The starting design is a 72-residue minibinder that lays two helices against an acidic surface of its target, a DUF4259 domain-containing protein from Rheinheimera baltica.

Target: MGAWSAEPFGNDTACDWASELEDSQGLSAVNKALQAVLECDDYIDADIGEEALAAVEVIAKLLGKGTQNDAYTEDVDAWVAAQTEQPDASVITNAKQVLKRLSSDESELMELWEDDDDFTDSLNLLAQQIS

Starting design: MSIKELEKLLAFLKKILKALFYFIRKLKKKNGAANAEIIRKLKKIYRRIRRIYRFIKWIYRRALRRRRRRRQ

A model of the two together, with the target as the first chain:
Amino acid sequence: MGAWSAEPFGNDTACDWASELEDSQGLSAVNKALQAVLECDDYIDADIGEEALAAVEVIAKLLGKGTQNDAYTEDVDAWVAAQTEQPDASVITNAKQVLKRLSSDESELMELWEDDDDFTDSLNLLAQQIS
Amino acid sequence: MSIKELEKLLAFLKKILKALFYFIRKLKKKNGAANAEIIRKLKKIYRRIRRIYRFIKWIYRRALRRRRRRRQ
Repeated sequence: MGAWSAEPFGNDTACDWASELEDSQGLSAVNKALQAVLECDDYIDADIGEEALAAVEVIAKLLGKGTQNDAYTEDVDAWVAAQTEQPDASVITNAKQVLKRLSSDESELMELWEDDDDFTDSLNLLAQQIS
Repeated sequence: MSIKELEKLLAFLKKILKALFYFIRKLKKKNGAANAEIIRKLKKIYRRIRRIYRFIKWIYRRALRRRRRRRQ
């Protein structure tokens, strides 16, 4: 897989995206990552998917929840703790739509993880953490 | 490799990965059970090319960061 886990920050793409988040204002990086998935036609590139899943985890953390808390999330956790802007209903709706798209047969990540329940479990846990 | 050469290589690998994704999906839909062994082999190749792509992308991102530091 080129990743060490199915967790939102279990891959190099998500961890590189975290730098973009840290350099941005408010939820601009989060919204950009969500829109990249929603604007895809019938093929969702794994890189786009991994950035969007990291963005959904950030949304979950802003809501006082989350699925991952370890060394890989330290900088993101610090960023979240410094934020005063909360995700509104439209951001949460978009995040739910992203999770739905990433679980479909249009998703390269679903193909890459097909025989491993860890990815589907991660998507389901994220969905619970933003509901 | 230069940043421009890395960009060309990444774009090329991306096209291959997309083509493989569509081909595997097509085989699954047409006759997945009869094509199971071929699909399994294609997925192995696909995963290997994806690993190469991720490695090249990691090199590319580090090269961009080094160029940015020198220009600042």

Helix 1 sets Phe21 between the target's Tyr43 and its stretch from Glu106 to Glu111, while helix 2 offers lysines and arginines to target carboxylates. Every structure and binding outcome here comes from computation, not measurement. Each variant is built on the best design so far, the parent sequence, and compared with it.

Against the starting design, a variant with lysine in place of Leu17, asparagine in place of Tyr53 and isoleucine in place of Arg61 likely loses heavily on predicted binding. Lys17 pairs with target Asp45 and Glu108, but position 53 gives up its hydrogen bond to target Asp47, and position 61 its salt bridges to target Asp16 and Glu51. Those losses may outweigh the gain.

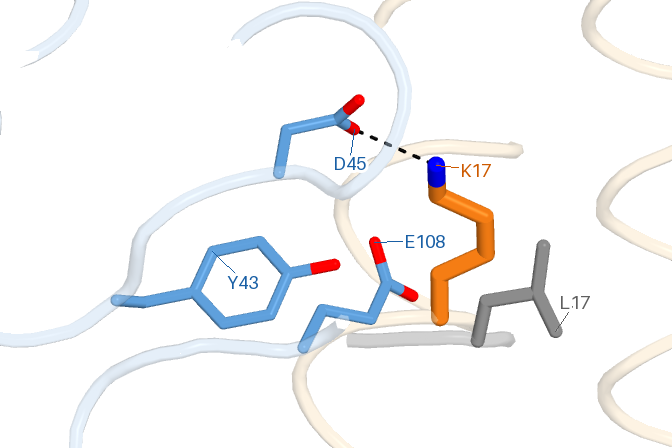
Lysine in place of Leu17, with the old side chain gray, the new one orange, and target Tyr43, Asp45 and Glu108 blue. In every panel, a dashed line is a polar contact in that particular model; a bond that most other predictions lack is treated as absent in the text.

With methionine in place of Tyr22, lysine in place of Arg25 and arginine in place of Lys43, the binder is predicted to bind more weakly. Positions 22 and 25 both let go of target Asp42, and Arg43 misses target Asp115, which the lysine reached.

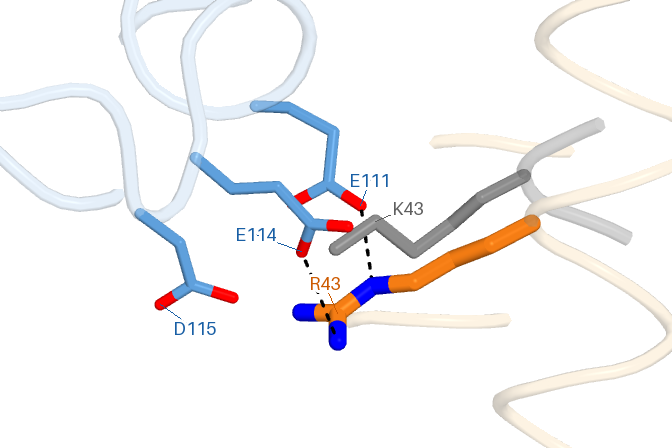
Arginine in place of Lys43, beside target Glu111, Glu114 and Asp115.

On this prediction, arginine in place of Lys43 and tyrosine in place of Arg50 would make binding stronger, and both carry forward. Position 50 trades salt bridges to target Asp47 and Glu108 for a ring lying against target Ala46, Glu108 and Leu112. Even an acidic surface offers nonpolar patches, and covering this one may help.

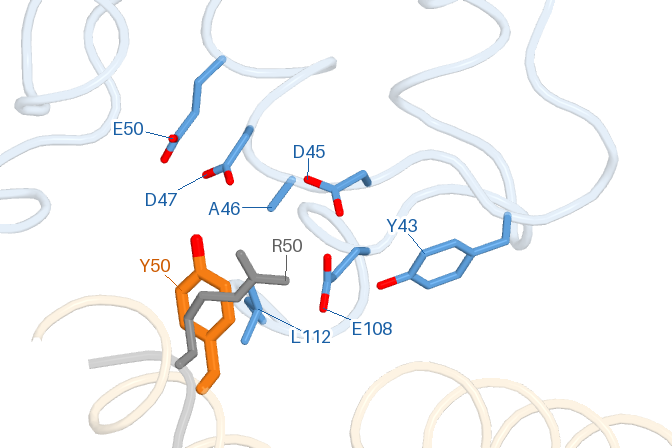
Tyrosine in place of Arg50, near target Ala46, Asp47, Glu108 and Leu112.

The variant with valine in place of Arg43 and lysine in place of Arg54 is modelled as binding far less tightly. Valine cannot keep the salt bridge to target Glu111, and Lys54 lacks the arginine's pairings with target Asp12, Asp47 and Glu50. The binder also sits differently, so the cause is hard to localize.

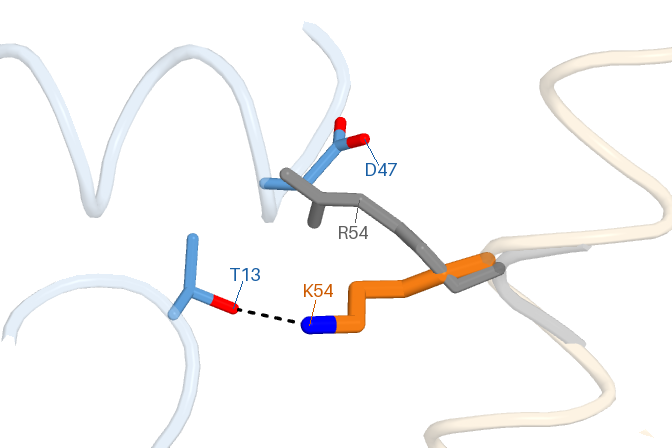
Lysine in place of Arg54 near target Thr13 and Asp47, with the old binder laid onto the new pose.

For arginine in place of Lys14 and isoleucine in place of both Lys18 and Phe21, predicted binding is sharply down. All three original residues touch target Tyr43. The variant cannot be placed reliably, so its contacts are unknown, though a short, branched isoleucine is plausibly a poor substitute for the broad Phe21 ring.

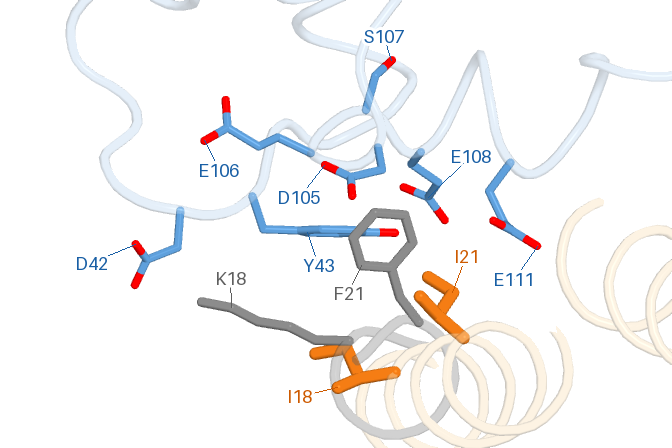
Isoleucine in place of Phe21 and Lys18, with target Tyr43, Glu108 and Glu111.

Against the parent sequence, phenylalanine in place of Leu17, alanine in place of Lys18 and glutamate in place of Tyr22 likely tie on predicted binding, and are not kept. Ala18 still meets target Tyr43, whereas Glu22 leaves both that ring and target Asp42. New salt bridges from binder Lys28 and Arg43 to target Glu114 may compensate.

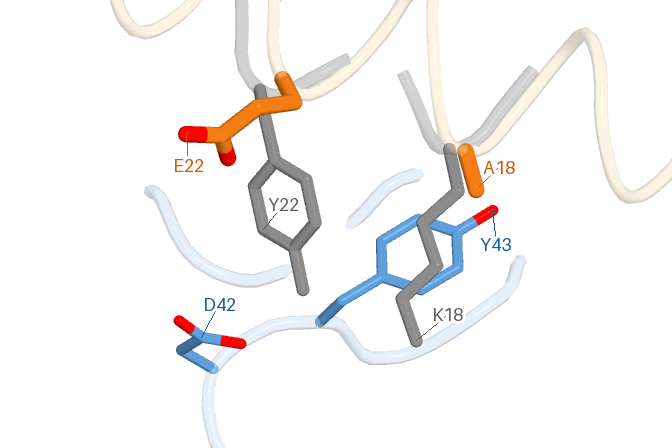
Glutamate in place of Tyr22 and alanine in place of Lys18, by target Asp42 and Tyr43.

Given arginine in place of Leu17, phenylalanine in place of Tyr22 and lysine in place of Arg25, the binder is expected to bind more strongly, and it becomes the parent sequence. Where leucine only grazed target Glu108, Arg17 pairs with it and with target Asp47, a plausible source of the gain. Phe22 still rests on target Asp42 and Tyr43 without the hydroxyl's hydrogen bond, and Lys25 moves that position's salt bridge from target Asp42 to Asp105.

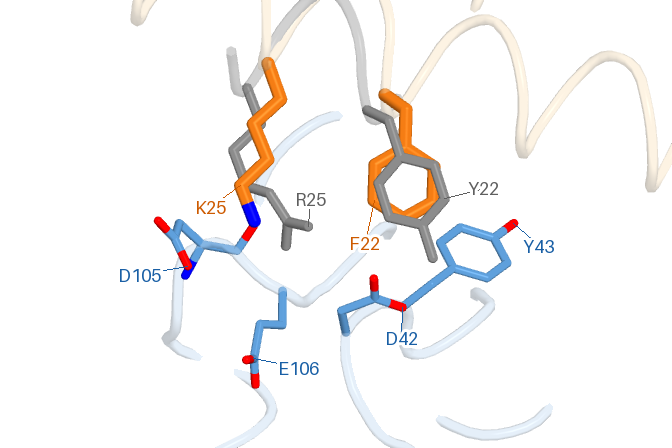
Lysine in place of Arg25 and phenylalanine in place of Tyr22, near target Asp42, Tyr43 and Asp105.

As computed, asparagine in place of Ala19 and threonine in place of Arg54 would leave binding about the same, so the parent sequence stays. Position 19 has no lasting contact in either form, and Arg54 by now only skims the target around Asp12 and Glu50, leaving little to lose.

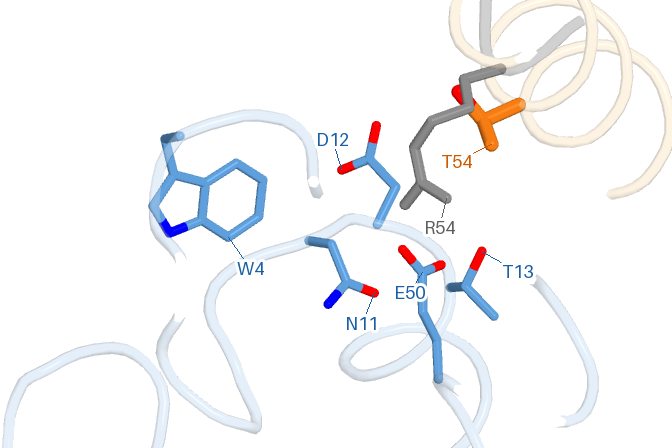
Threonine in place of Arg54, near target Asn11, Asp12, Thr13 and Glu50.

The variant with lysine in place of Arg17 and methionine in place of Phe21 is predicted to bind much less tightly. Lys17 holds target Glu108 but not Asp47, perhaps because its amine spans less than arginine's forked guanidinium group. Met21 keeps target Tyr43 and Glu111 but no longer covers Glu106, Ser107 and Glu108.

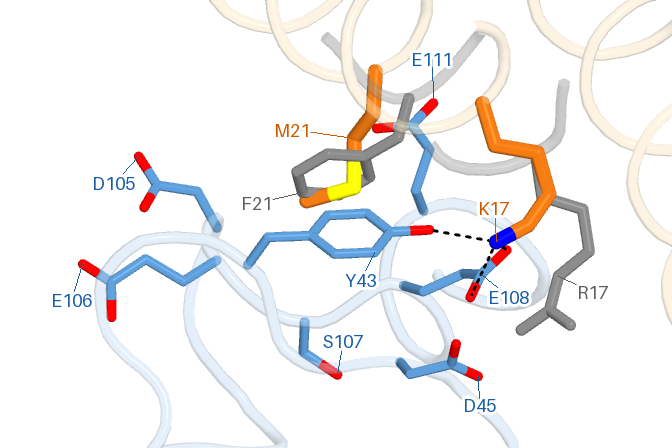
Methionine in place of Phe21 and lysine in place of Arg17, with target Tyr43, Glu108 and Glu111.

For leucine in place of Tyr46 and threonine in place of both Arg54 and Ile56, computed binding is up, and all three changes are kept. Leu46 retains target Leu112 while giving up the tyrosine's contacts with target Glu108 and Glu111. Thr54 hardly reaches the target, and position 56 has no stable contact before or after. Binder Lys14, Lys28 and Arg43 gain polar contacts, but the same ones appear in the tied Asn19 and Thr54 variant, so the contacts do not explain the improvement.

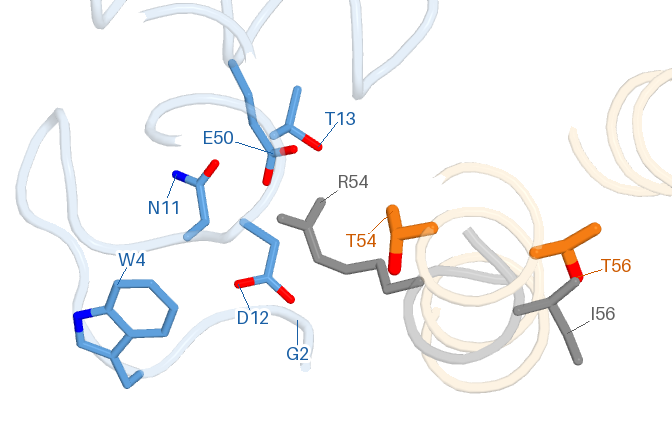
Threonine in place of Arg54 and Ile56, with target Gly2, Asp12, Thr13 and Glu50.

Leucine in place of Ile38, lysine in place of Arg47 and proline in place of Trp58 likely tie with the parent sequence on modelled binding, and are set aside. Lys47 preserves the salt bridge to target Asp115, though not the hydrogen bond to the backbone of target Leu112. Position 38 stays out of the interface. Pro58 drops the contact with target Met1 at no evident net cost, although proline generally disrupts helices.

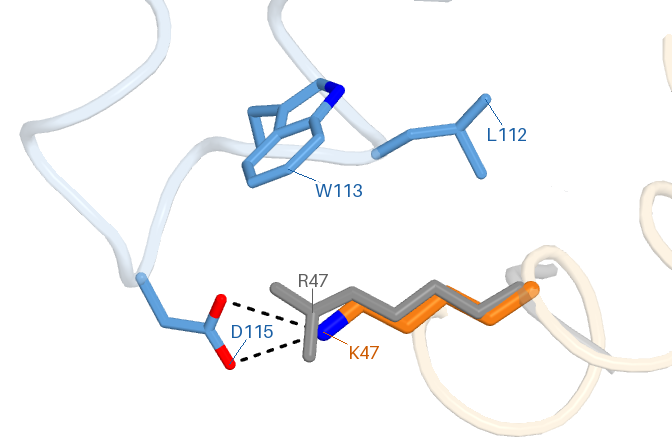
Lysine in place of Arg47, beside target Leu112, Trp113 and Asp115.

On this prediction, tyrosine in place of both Phe21 and Leu46 would make binding far weaker. Tyr21 adds hydrogen bonds to the target backbone at Asp105 and Glu106, and Tyr46 regains its bond to target Glu108. However, binder Lys25 loses its salt bridge to target Asp105, and binder Phe22 comes off target Asp42. Accommodating the new hydroxyls may cost neighbouring residues more than the bonds return.

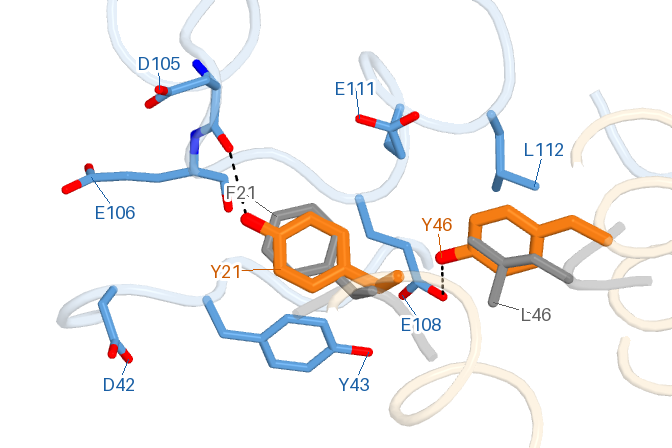
Tyrosine in place of Phe21 and Leu46, among target Asp105, Glu106, Glu108 and Leu112.

With arginine in place of Lys14, leucine in place of Arg17 and glutamate in place of Arg47, the binder is expected to hold the target far less tightly. No dependable arrangement of the complex emerges. Leucine cannot reproduce Arg17's salt bridges, and Glu47 puts negative charge where arginine paired with target Asp115, so a poorer charge match is a reasonable inference.

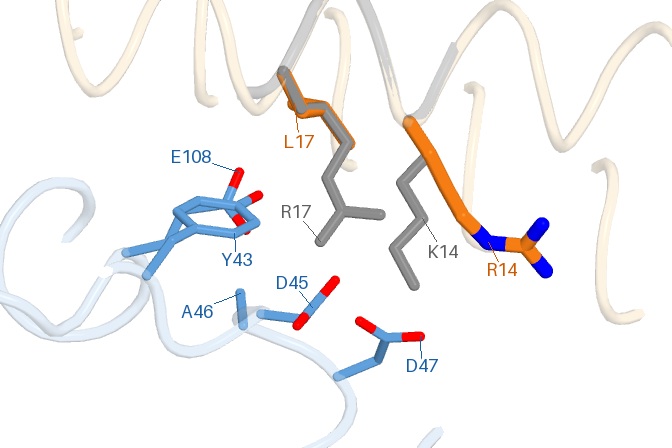
Leucine in place of Arg17 and arginine in place of Lys14, laid onto the earlier pose near target Asp45, Asp47 and Glu108.

For leucine in place of both Lys14 and Lys25, predicted binding is flat, and the lysines stay. Salt bridges to target Asp45 and Asp105 disappear, while Leu14 leans on target Tyr43 and Leu25 on target Asp105. Nonpolar contact seems able to stand in for charge here.

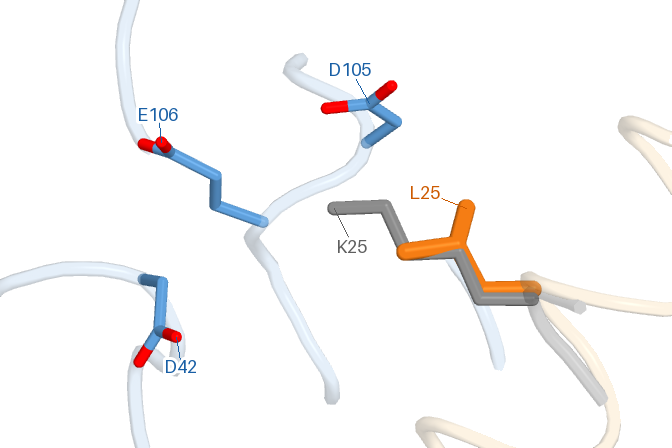
Leucine in place of Lys25, near target Asp42, Asp105 and Glu106.

Against the parent sequence, serine in place of Phe21, methionine in place of Phe22 and histidine in place of Lys28 likely lose by a wide margin on computed binding. Small Ser21 reaches only target Tyr43, Met22 merely brushes it, and His28 lacks the salt bridges to target Glu111 and Glu114. Helix 1 thus sheds packing and charge pairing together.

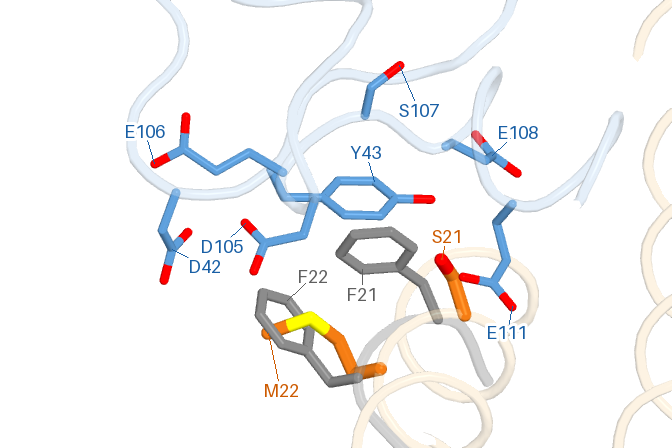
Serine in place of Phe21 and methionine in place of Phe22, with target Asp42, Tyr43 and Glu108.

With asparagine in place of Phe21 and phenylalanine in place of Tyr53, the binder is predicted to bind far more weakly. Asn21 forms hydrogen bonds to target Tyr43 and Glu108 but covers less of the surface, and Phe53 touches target Asp47 with no hydroxyl to offer it. The binder shifts, and its Phe22 parts from target Asp42 and Tyr43.

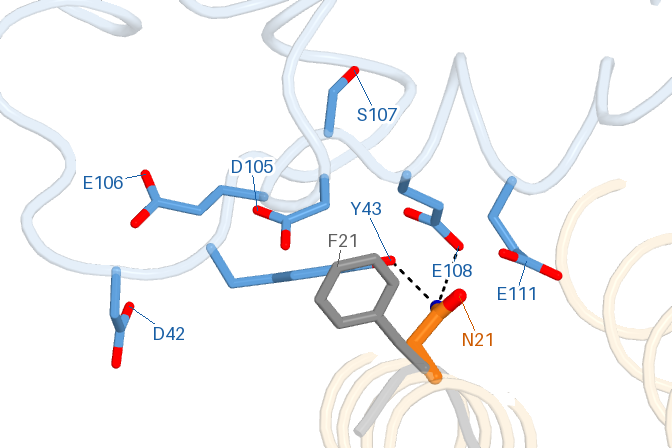
Asparagine in place of Phe21, near target Tyr43, Glu106, Ser107 and Glu108.

The best design overall carries Arg17, Phe22, Lys25, Arg43, Leu46, Tyr50, Thr54 and Thr56. It is predicted to bind far better than the starting design, through a confidently modelled interface.

Final design: MSIKELEKLLAFLKKIRKALFFFIKKLKKKNGAANAEIIRKLRKILRRIYRIYTFTKWIYRRALRRRRRRRQ

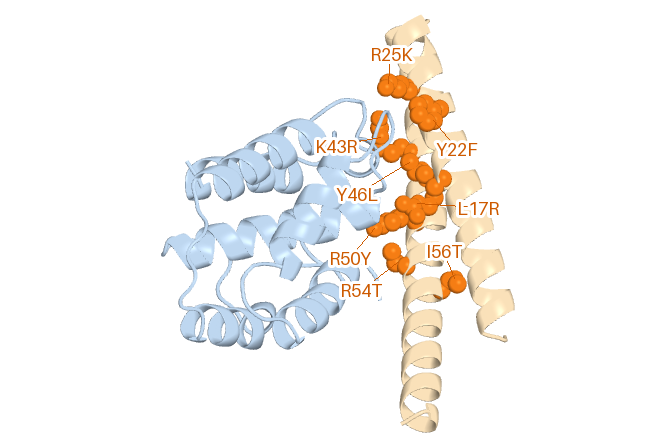
The whole final complex, with the target pale blue, the binder pale orange and side chains that differ from the start as orange spheres.

The predictions favor a binder that surrounds aromatic and aliphatic packing with positive charge. On helix 1, that means phenylalanine at 21, between target Tyr43 and the Glu106 to Glu111 stretch, arginine at 17 to span target Asp47 and Glu108, and lysine at 28 facing target Glu111 and Glu114. Phenylalanine suits 22, though a ring there is not indispensable. On helix 2, they favor arginine at 43 and a basic residue at 47 for target Glu111, Glu114 and Asp115, leucine at 46 and tyrosine at 50 against target Leu112, and tyrosine at 53 to bond with target Asp47. Binder positions 14, 18 and 25 appear more tolerant.

Because changes always come in groups, these preferences are inferences. The most consistent warning is against replacing Phe21: every variant that does so fares far worse in prediction, even when it adds hydrogen bonds. The predictions also disfavor combinations that strip the positive charge from 43 or 61, reverse it at 47, or give up the tyrosine at 53.